Target, a carrier domain-containing protein from Pseudomonadota: MDKIRAFIEEQFLVEFDDDDFPEDTNLFKEGVMDSFGYVQLCRFLEREFAITFTEAEMTGNVLVSLSQIRDTVAAKLKQNG

Starting antibody Fv: VH: EVQLLESGGGLVQPGGSLRLSCAASGFTFSYYALSWVRQAPGKGLELVSDIQGLGILGATYYSDSVKDRFTISRDDSKNTLYLQMNSLRAEDTAVYYCTVILFGYLAYWGQGTLVTVSS VL: DIQLTQSPSSLSASVGDRVTITCRASQSKYKNRRNVVHWYQQKPGKAPKLLIYRDSNLQSGVPSRFSGSGSGTDFTLTISSLQPEDFATYYCQHSGGRYSTFGGGTKVEIK

Structure prediction before any mutation:
Amino acid sequence: MDKIRAFIEEQFLVEFDDDDFPEDTNLFKEGVMDSFGYVQLCRFLEREFAITFTEAEMTGNVLVSLSQIRDTVAAKLKQNG
Amino acid sequence: EVQLLESGGGLVQPGGSLRLSCAASGFTFSYYALSWVRQAPGKGLELVSDIQGLGILGATYYSDSVKDRFTISRDDSKNTLYLQMNSLRAEDTAVYYCTVILFGYLAYWGQGTLVTVSS
Amino acid sequence: DIQLTQSPSSLSASVGDRVTITCRASQSKYKNRRNVVHWYQQKPGKAPKLLIYRDSNLQSGVPSRFSGSGSGTDFTLTISSLQPEDFATYYCQHSGGRYSTFGGGTKVEIK
Repeated sequence: MDKIRAFIEEQFLVEFDDDDFPEDTNLFKEGVMDSFGYVQLCRFLEREFAITFTEAEMTGNVLVSLSQIRDTVAAKLKQNG
Repeated sequence: EVQLLESGGGLVQPGGSLRLSCAASGFTFSYYALSWVRQAPGKGLELVSDIQGLGILGATYYSDSVKDRFTISRDDSKNTLYLQMNSLRAEDTAVYYCTVILFGYLAYWGQGTLVTVSS
Repeated sequence: DIQLTQSPSSLSASVGDRVTITCRASQSKYKNRRNVVHWYQQKPGKAPKLLIYRDSNLQSGVPSRFSGSGSGTDFTLTISSLQPEDFATYYCQHSGGRYSTFGGGTKVEIK
């Protein structure tokens, strides 16, 4: 079970589905997530995966989909390893 | 304690312009989406515009009634939200409220500033 | 987009009465996102304030006589024992999709 997916589904009250709500859905454009929710997601990722986001990373290119978030976490974990 | 204080309302003729400001304190301003909600005299609530925090590109919304006439902006260094209102019409007459958005709900509201558009 | 219909538009009740206000969403527009409704109280001459968020959660400082419930298309705000200070207009708000929509409001008058 993907912890990132579960957090997003619980926090933002959505269910990912290949047909209606795929994992590449832009969560900001769909109105699912706002900037405060994004801050909470980033703090969850830092805690859960022991990674760190700089302020520039948080405010630069916003991670807008589950697929982008997974790719970014994976890349951060490679840097630590 | 969260505080929101709107200013800049007043009487203006149709076709005129006003700029509303909302001074904010008591929270980390840059983390939050903000909105302007208006209420015409004796009427209900209407979302005018909102803006995301964190410098998110393409992150503004306008209702159809104000699109292309109003511009929302924020200055995070001054903890201030703005609404530039151009080409004002009589139907824009309302109290304008500044709000803080959390997970889509409007958690905190200012006291409002009255805009009257009349000849 | 989702439209919200509040009923009744106004009501008159006595202190101590149980009052129920309803908010109906026009439909569940996207299949995997349920409707989420919030409630606001506005007293004459004052700004609105949040009462209930995400259907049923009481905002800090709100008396426990206020409760929210509902799912799908039908949502309710209940005041279990109406008090004189509850004279106000109540609004529901839907926060799904791209932007917020408000119900038309319910004015509660005390007899």

The heavy-chain loops meet the target around D34 and the helical residues S35, F36 and Y38, while the light chain reaches L13, V14 and V32. Binder residues carry H: (heavy) or L: (light), target residues have no prefix, and numbering is sequential along each chain. Every structure, and every gain, loss or tie, is computed rather than measured. Each variant is compared with the incumbent, the best design so far.

## L:R33T

L:R33 lies against V14 and V32 and hydrogen-bonds to the E30 backbone. Does L:R33T strengthen or weaken the complex?

Neither, by prediction, so the starting design stays. Threonine keeps only V14, but L:N32 reaches F21 and L:R34 engages L13, which may compensate.

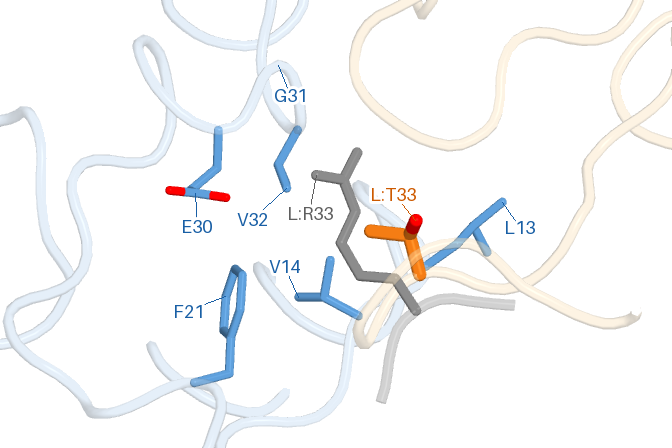
L:R33T near V14, E30 and V32, with the old side chain gray, the new one orange and target residues blue. Here and below, any dashes link polar atoms that lie close in one sampled model; a bond that most other predictions lack is treated as absent in the text.

## H:Q52E

H:Q52 touches D34 and hydrogen-bonds to the S35 backbone. Tighter or looser binding after H:Q52E?

Neither, really, in the model, and glutamine stays. Glutamate adds F28 contact and another hydrogen bond to S35, perhaps offset by placing negative charge beside D34.

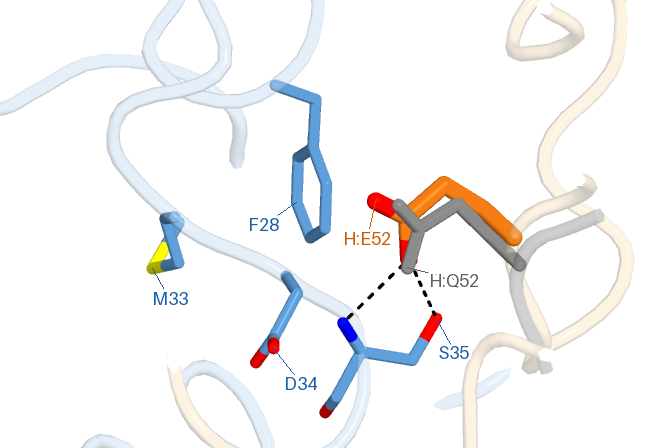
H:Q52E with F28, D34 and S35.

## H:G55P

H:G55 has no consistent contact with the target. How does H:G55P change affinity?

It is predicted to raise it, and this variant becomes the incumbent. Proline rests against F28 and Y38. Its ring probably supplies the nonpolar surface glycine lacks, and may also stiffen the loop.

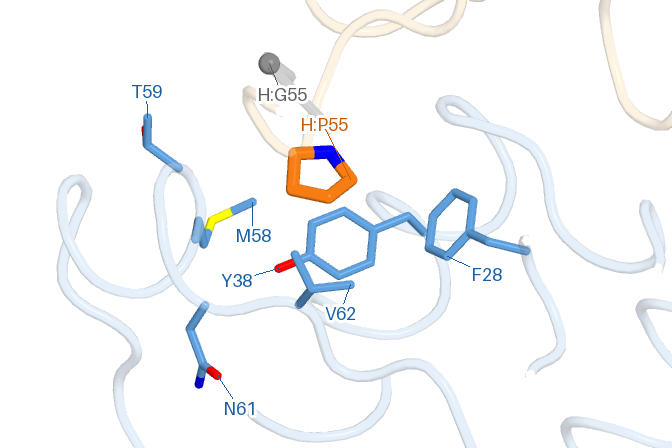
H:G55P near F28 and Y38, with the old binder laid onto the new pose.

## L:R98N

L:R98 only grazes K29, E30 and G31. True or false: L:R98N strengthens binding?

False; predicted binding is essentially unchanged, and arginine stays. Asparagine just brushes E30, suggesting that this position is too peripheral for either side chain to matter much.

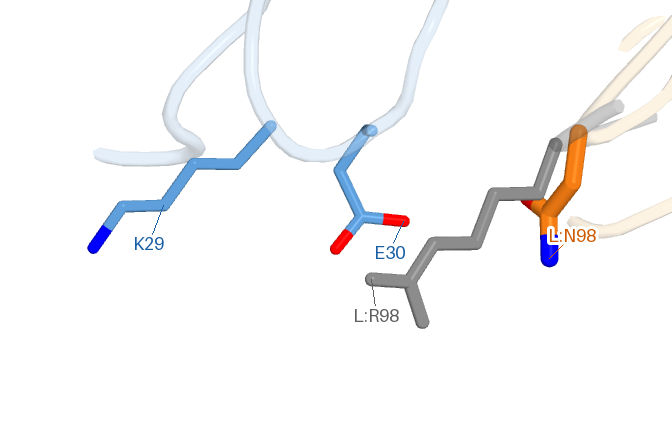
L:R98N beside K29 and E30.

## H:G104Y

H:G104 hydrogen-bonds to D34 through its backbone. Would H:G104Y hurt how the binder sticks?

No, it is expected to help, and it is carried forward. Tyrosine preserves that bond, lies along G31, V32, M33 and D34, and hydrogen-bonds to the M33 backbone. It likely covers surface that glycine leaves bare.

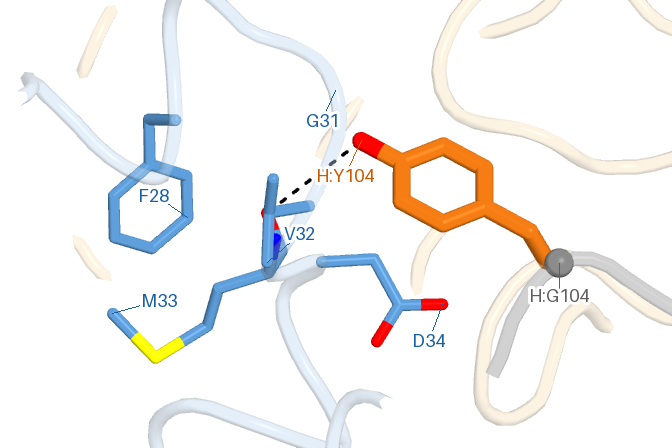
H:G104Y along G31, V32, M33 and D34.

## L:Y30R and L:R33I

L:Y30 makes no lasting contact, while L:R33 now touches V14, F21 and V32 and bonds to the E30 backbone. Do L:Y30R and L:R33I together strengthen or weaken the complex?

They strengthen it in the model, and both join the incumbent. L:R30 forms a salt bridge with E30, L:K31 switches its own from E30 to D20, and L:I33 sits against F21 and V32. Charge pairing and nonpolar fit may both help, but neither substitution is tested alone.

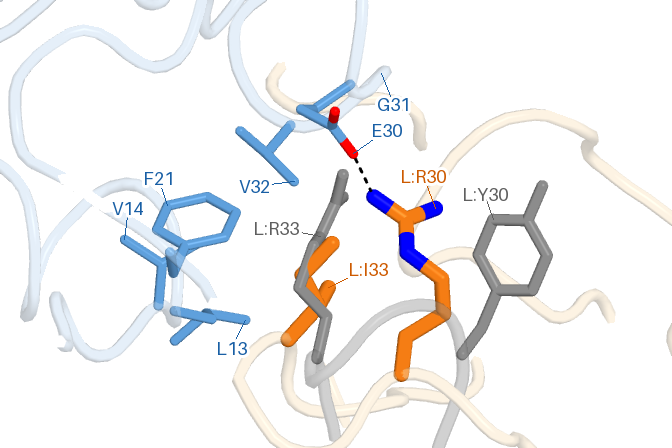
L:Y30R and L:R33I near F21, E30 and V32.

## H:I56L

H:I56 touches T59 and shares a backbone hydrogen bond with it. Tighter or looser after H:I56L?

The prediction is a tie, so isoleucine stays. Leucine trades T59 for F28, D34, S35 and Y38, while H:Y31 and H:L54 lose backbone hydrogen bonds. Gains and losses may cancel.

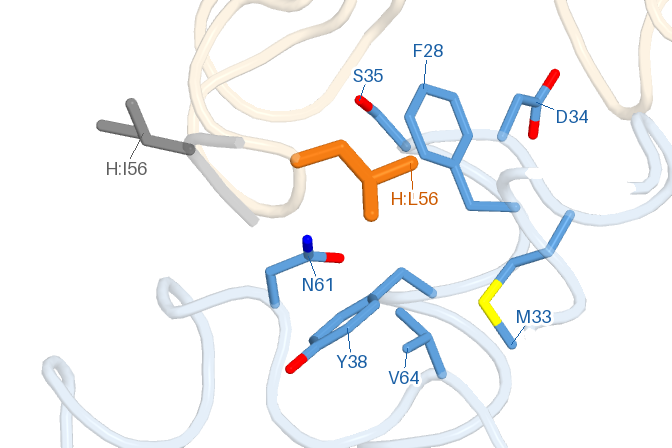
H:I56L among F28, D34, S35 and Y38.

## H:L54M and H:L102M

H:L54 contacts Y38, M58 and T59, with its backbone bonded to S35; H:L102 touches F36. How do H:L54M and H:L102M change affinity?

They leave computed affinity about the same and are not kept. The methionines retain all those contacts except T59, plausibly because they resemble leucine in size and nonpolar character.

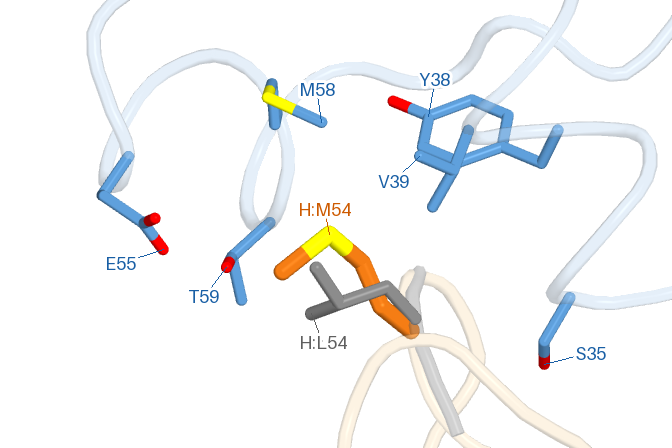
H:L54M near S35, Y38, M58 and T59.

## L:V36Y

L:V36 rests against L13. True or false: L:V36Y strengthens binding?

False; predicted binding gets weaker, and valine stays. Tyrosine still touches L13. H:I56 loses its hydrogen bond to T59, but that also happens in the H:I56L tie, so the contacts leave the decline unexplained.

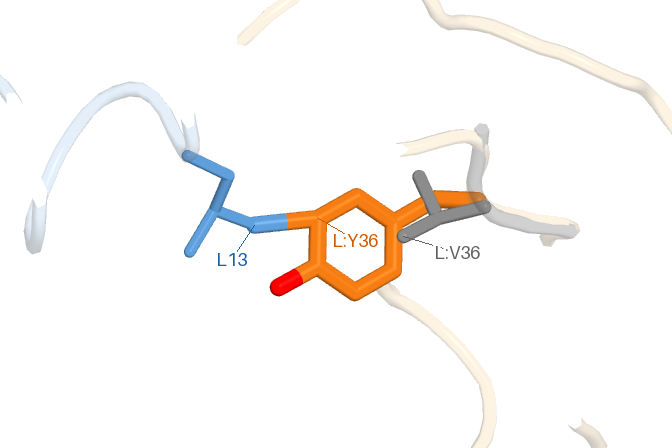
L:V36Y beside L13.

## H:L54K

H:L54 sits against Y38, M58 and T59 and bonds to S35. Would H:L54K hurt binding?

Yes, it is predicted to hurt, so leucine stays. Lysine keeps only T59, H:P55 leaves F28, and H:Y31 loses hydrogen bonds to F36 and R43. A charge probably suits this largely nonpolar patch poorly, unsettling nearby contacts too.

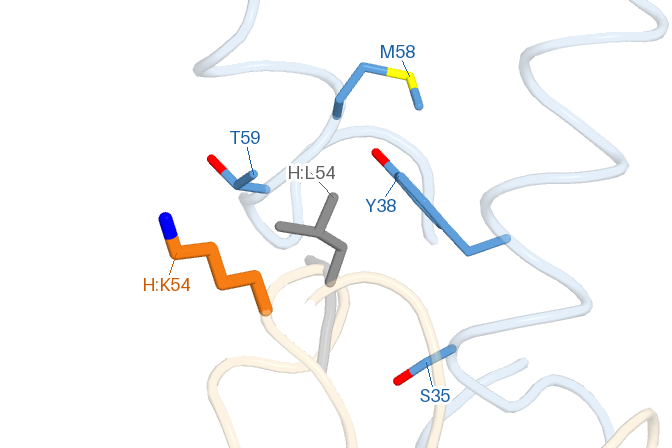
H:L54K with S35, Y38, M58 and T59.

## H:Y31M and H:Y104Q

H:Y31 touches V39 and hydrogen-bonds to R43 and the F36 backbone; H:Y104 spans G31 to D34. Do H:Y31M and H:Y104Q strengthen or weaken the complex?

They weaken the modelled complex and are dropped. Methionine makes only glancing contacts, and glutamine offers just a hydrogen bond to the G31 backbone. Losing broad aromatic surfaces is a likely cause, though each substitution's share is unknown.

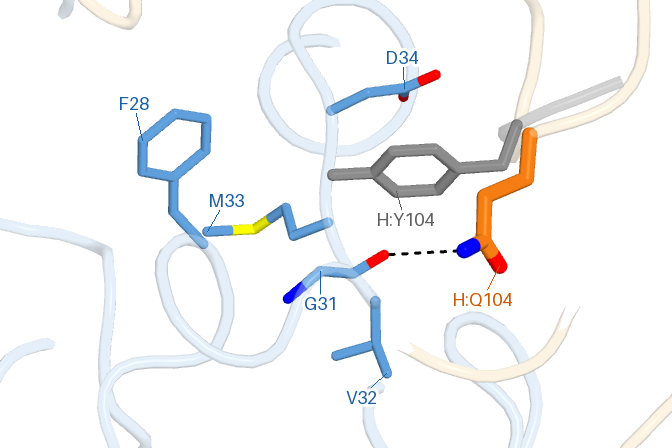
H:Y104Q near G31, V32, M33 and D34.

## H:Y32S

H:Y32 lies against F36. Tighter or looser after H:Y32S?

Looser, by prediction, and tyrosine stays. Serine loses F36 and merely skims S35. It is probably too small to replace the contact between aromatic rings.

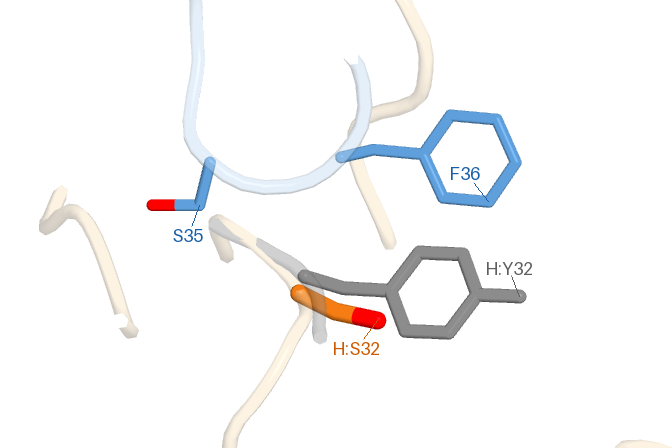
H:Y32S beside S35 and F36.

## H:L54N and H:L57F

H:L54 contacts S35, Y38, M58 and T59, and H:L57 touches F28. How do H:L54N and H:L57F change affinity?

They lower predicted affinity, and the incumbent stands. Asparagine scarcely reaches T59, phenylalanine meets V62 instead of F28, and H:P55 also leaves F28. This fits a preference for nonpolar residues at H:54, although H:L57F could contribute.

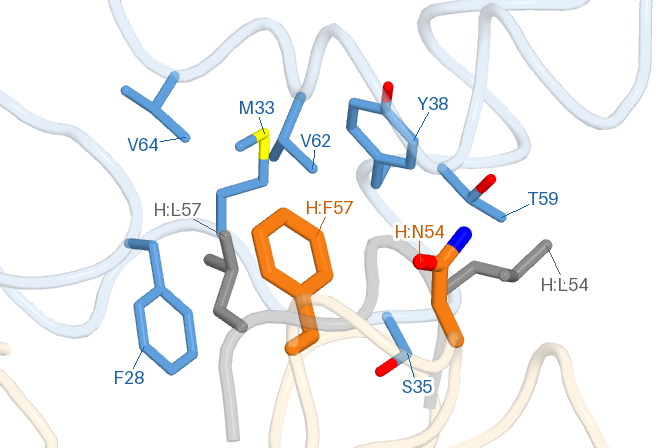
H:L54N and H:L57F near F28, Y38, T59 and V62.

## H:Y32W and L:R34K

H:Y32 touches F36, while L:R34 touches L13 and shares a backbone hydrogen bond with it. True or false: H:Y32W with L:R34K strengthens binding?

False; computed binding weakens, and neither is kept. Both new residues preserve those contacts, but H:Y31 loses its bonds to F36 and R43, and H:L54 its bond to S35. The bulkier tryptophan may displace its neighbors, though L:R34K cannot be ruled out.

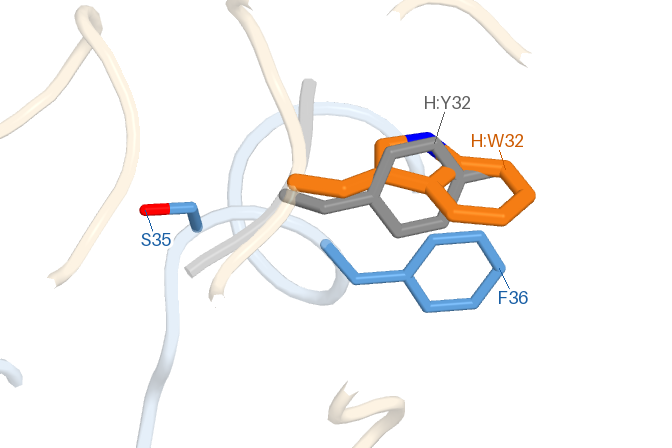
H:Y32W beside S35 and F36.

## H:L102I

H:L102 sits against F36. Would H:L102I hurt binding?

No, the model shows no real effect, and leucine stays. Isoleucine keeps F36 contact, as methionine does, while H:I56 shifts from T59 to F28. Similarly sized nonpolar residues seem interchangeable here.

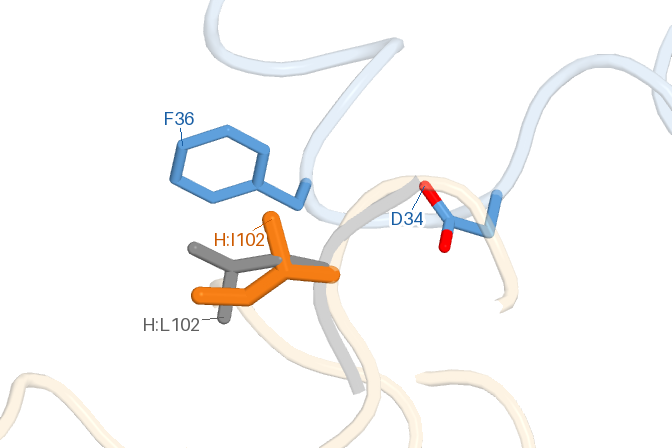
H:L102I with D34 and F36.

## The final design

The best design carries H:G55P, H:G104Y, L:Y30R and L:R33I. It is predicted to bind far better than the start, with a confidently modelled interface.

Final sequence: VH: EVQLLESGGGLVQPGGSLRLSCAASGFTFSYYALSWVRQAPGKGLELVSDIQGLPILGATYYSDSVKDRFTISRDDSKNTLYLQMNSLRAEDTAVYYCTVILFYYLAYWGQGTLVTVSS VL: DIQLTQSPSSLSASVGDRVTITCRASQSKRKNIRNVVHWYQQKPGKAPKLLIYRDSNLQSGVPSRFSGSGSGTDFTLTISSLQPEDFATYYCQHSGGRYSTFGGGTKVEIK

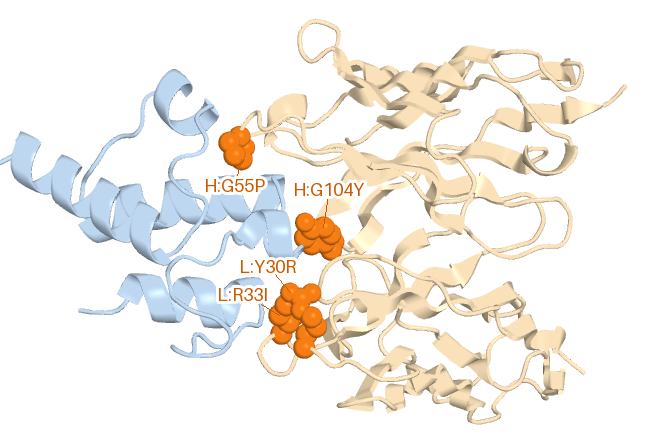
The final complex, with the target pale blue, the binder pale orange and side chains that differ from the start as orange spheres.

## What this target wants

The predictions favor nonpolar cover over the target's aromatic residues: proline at H:55 against F28 and Y38, leucine or methionine at H:54 against Y38 and M58, and tyrosine at H:32 with a medium-sized nonpolar residue at H:102 against F36. Tyrosine at H:104 covers G31 to D34. The favored design also retains H:Y31 and H:F103, and hydrogen bonds from the heavy loops to D34 and S35.

On the light chain, the predictions favor arginine at L:30 and isoleucine at L:33 as a pair, placing positive charge near E30 and nonpolar surface against F21 and V32, with L:K31 meeting D20.

They disfavor lysine at H:54, serine at H:32 and tyrosine at L:36. Asparagine at H:54, phenylalanine at H:57, tryptophan at H:32, lysine at L:34 and replacements for H:Y31 and H:Y104 also warrant caution, though each is seen only in combination.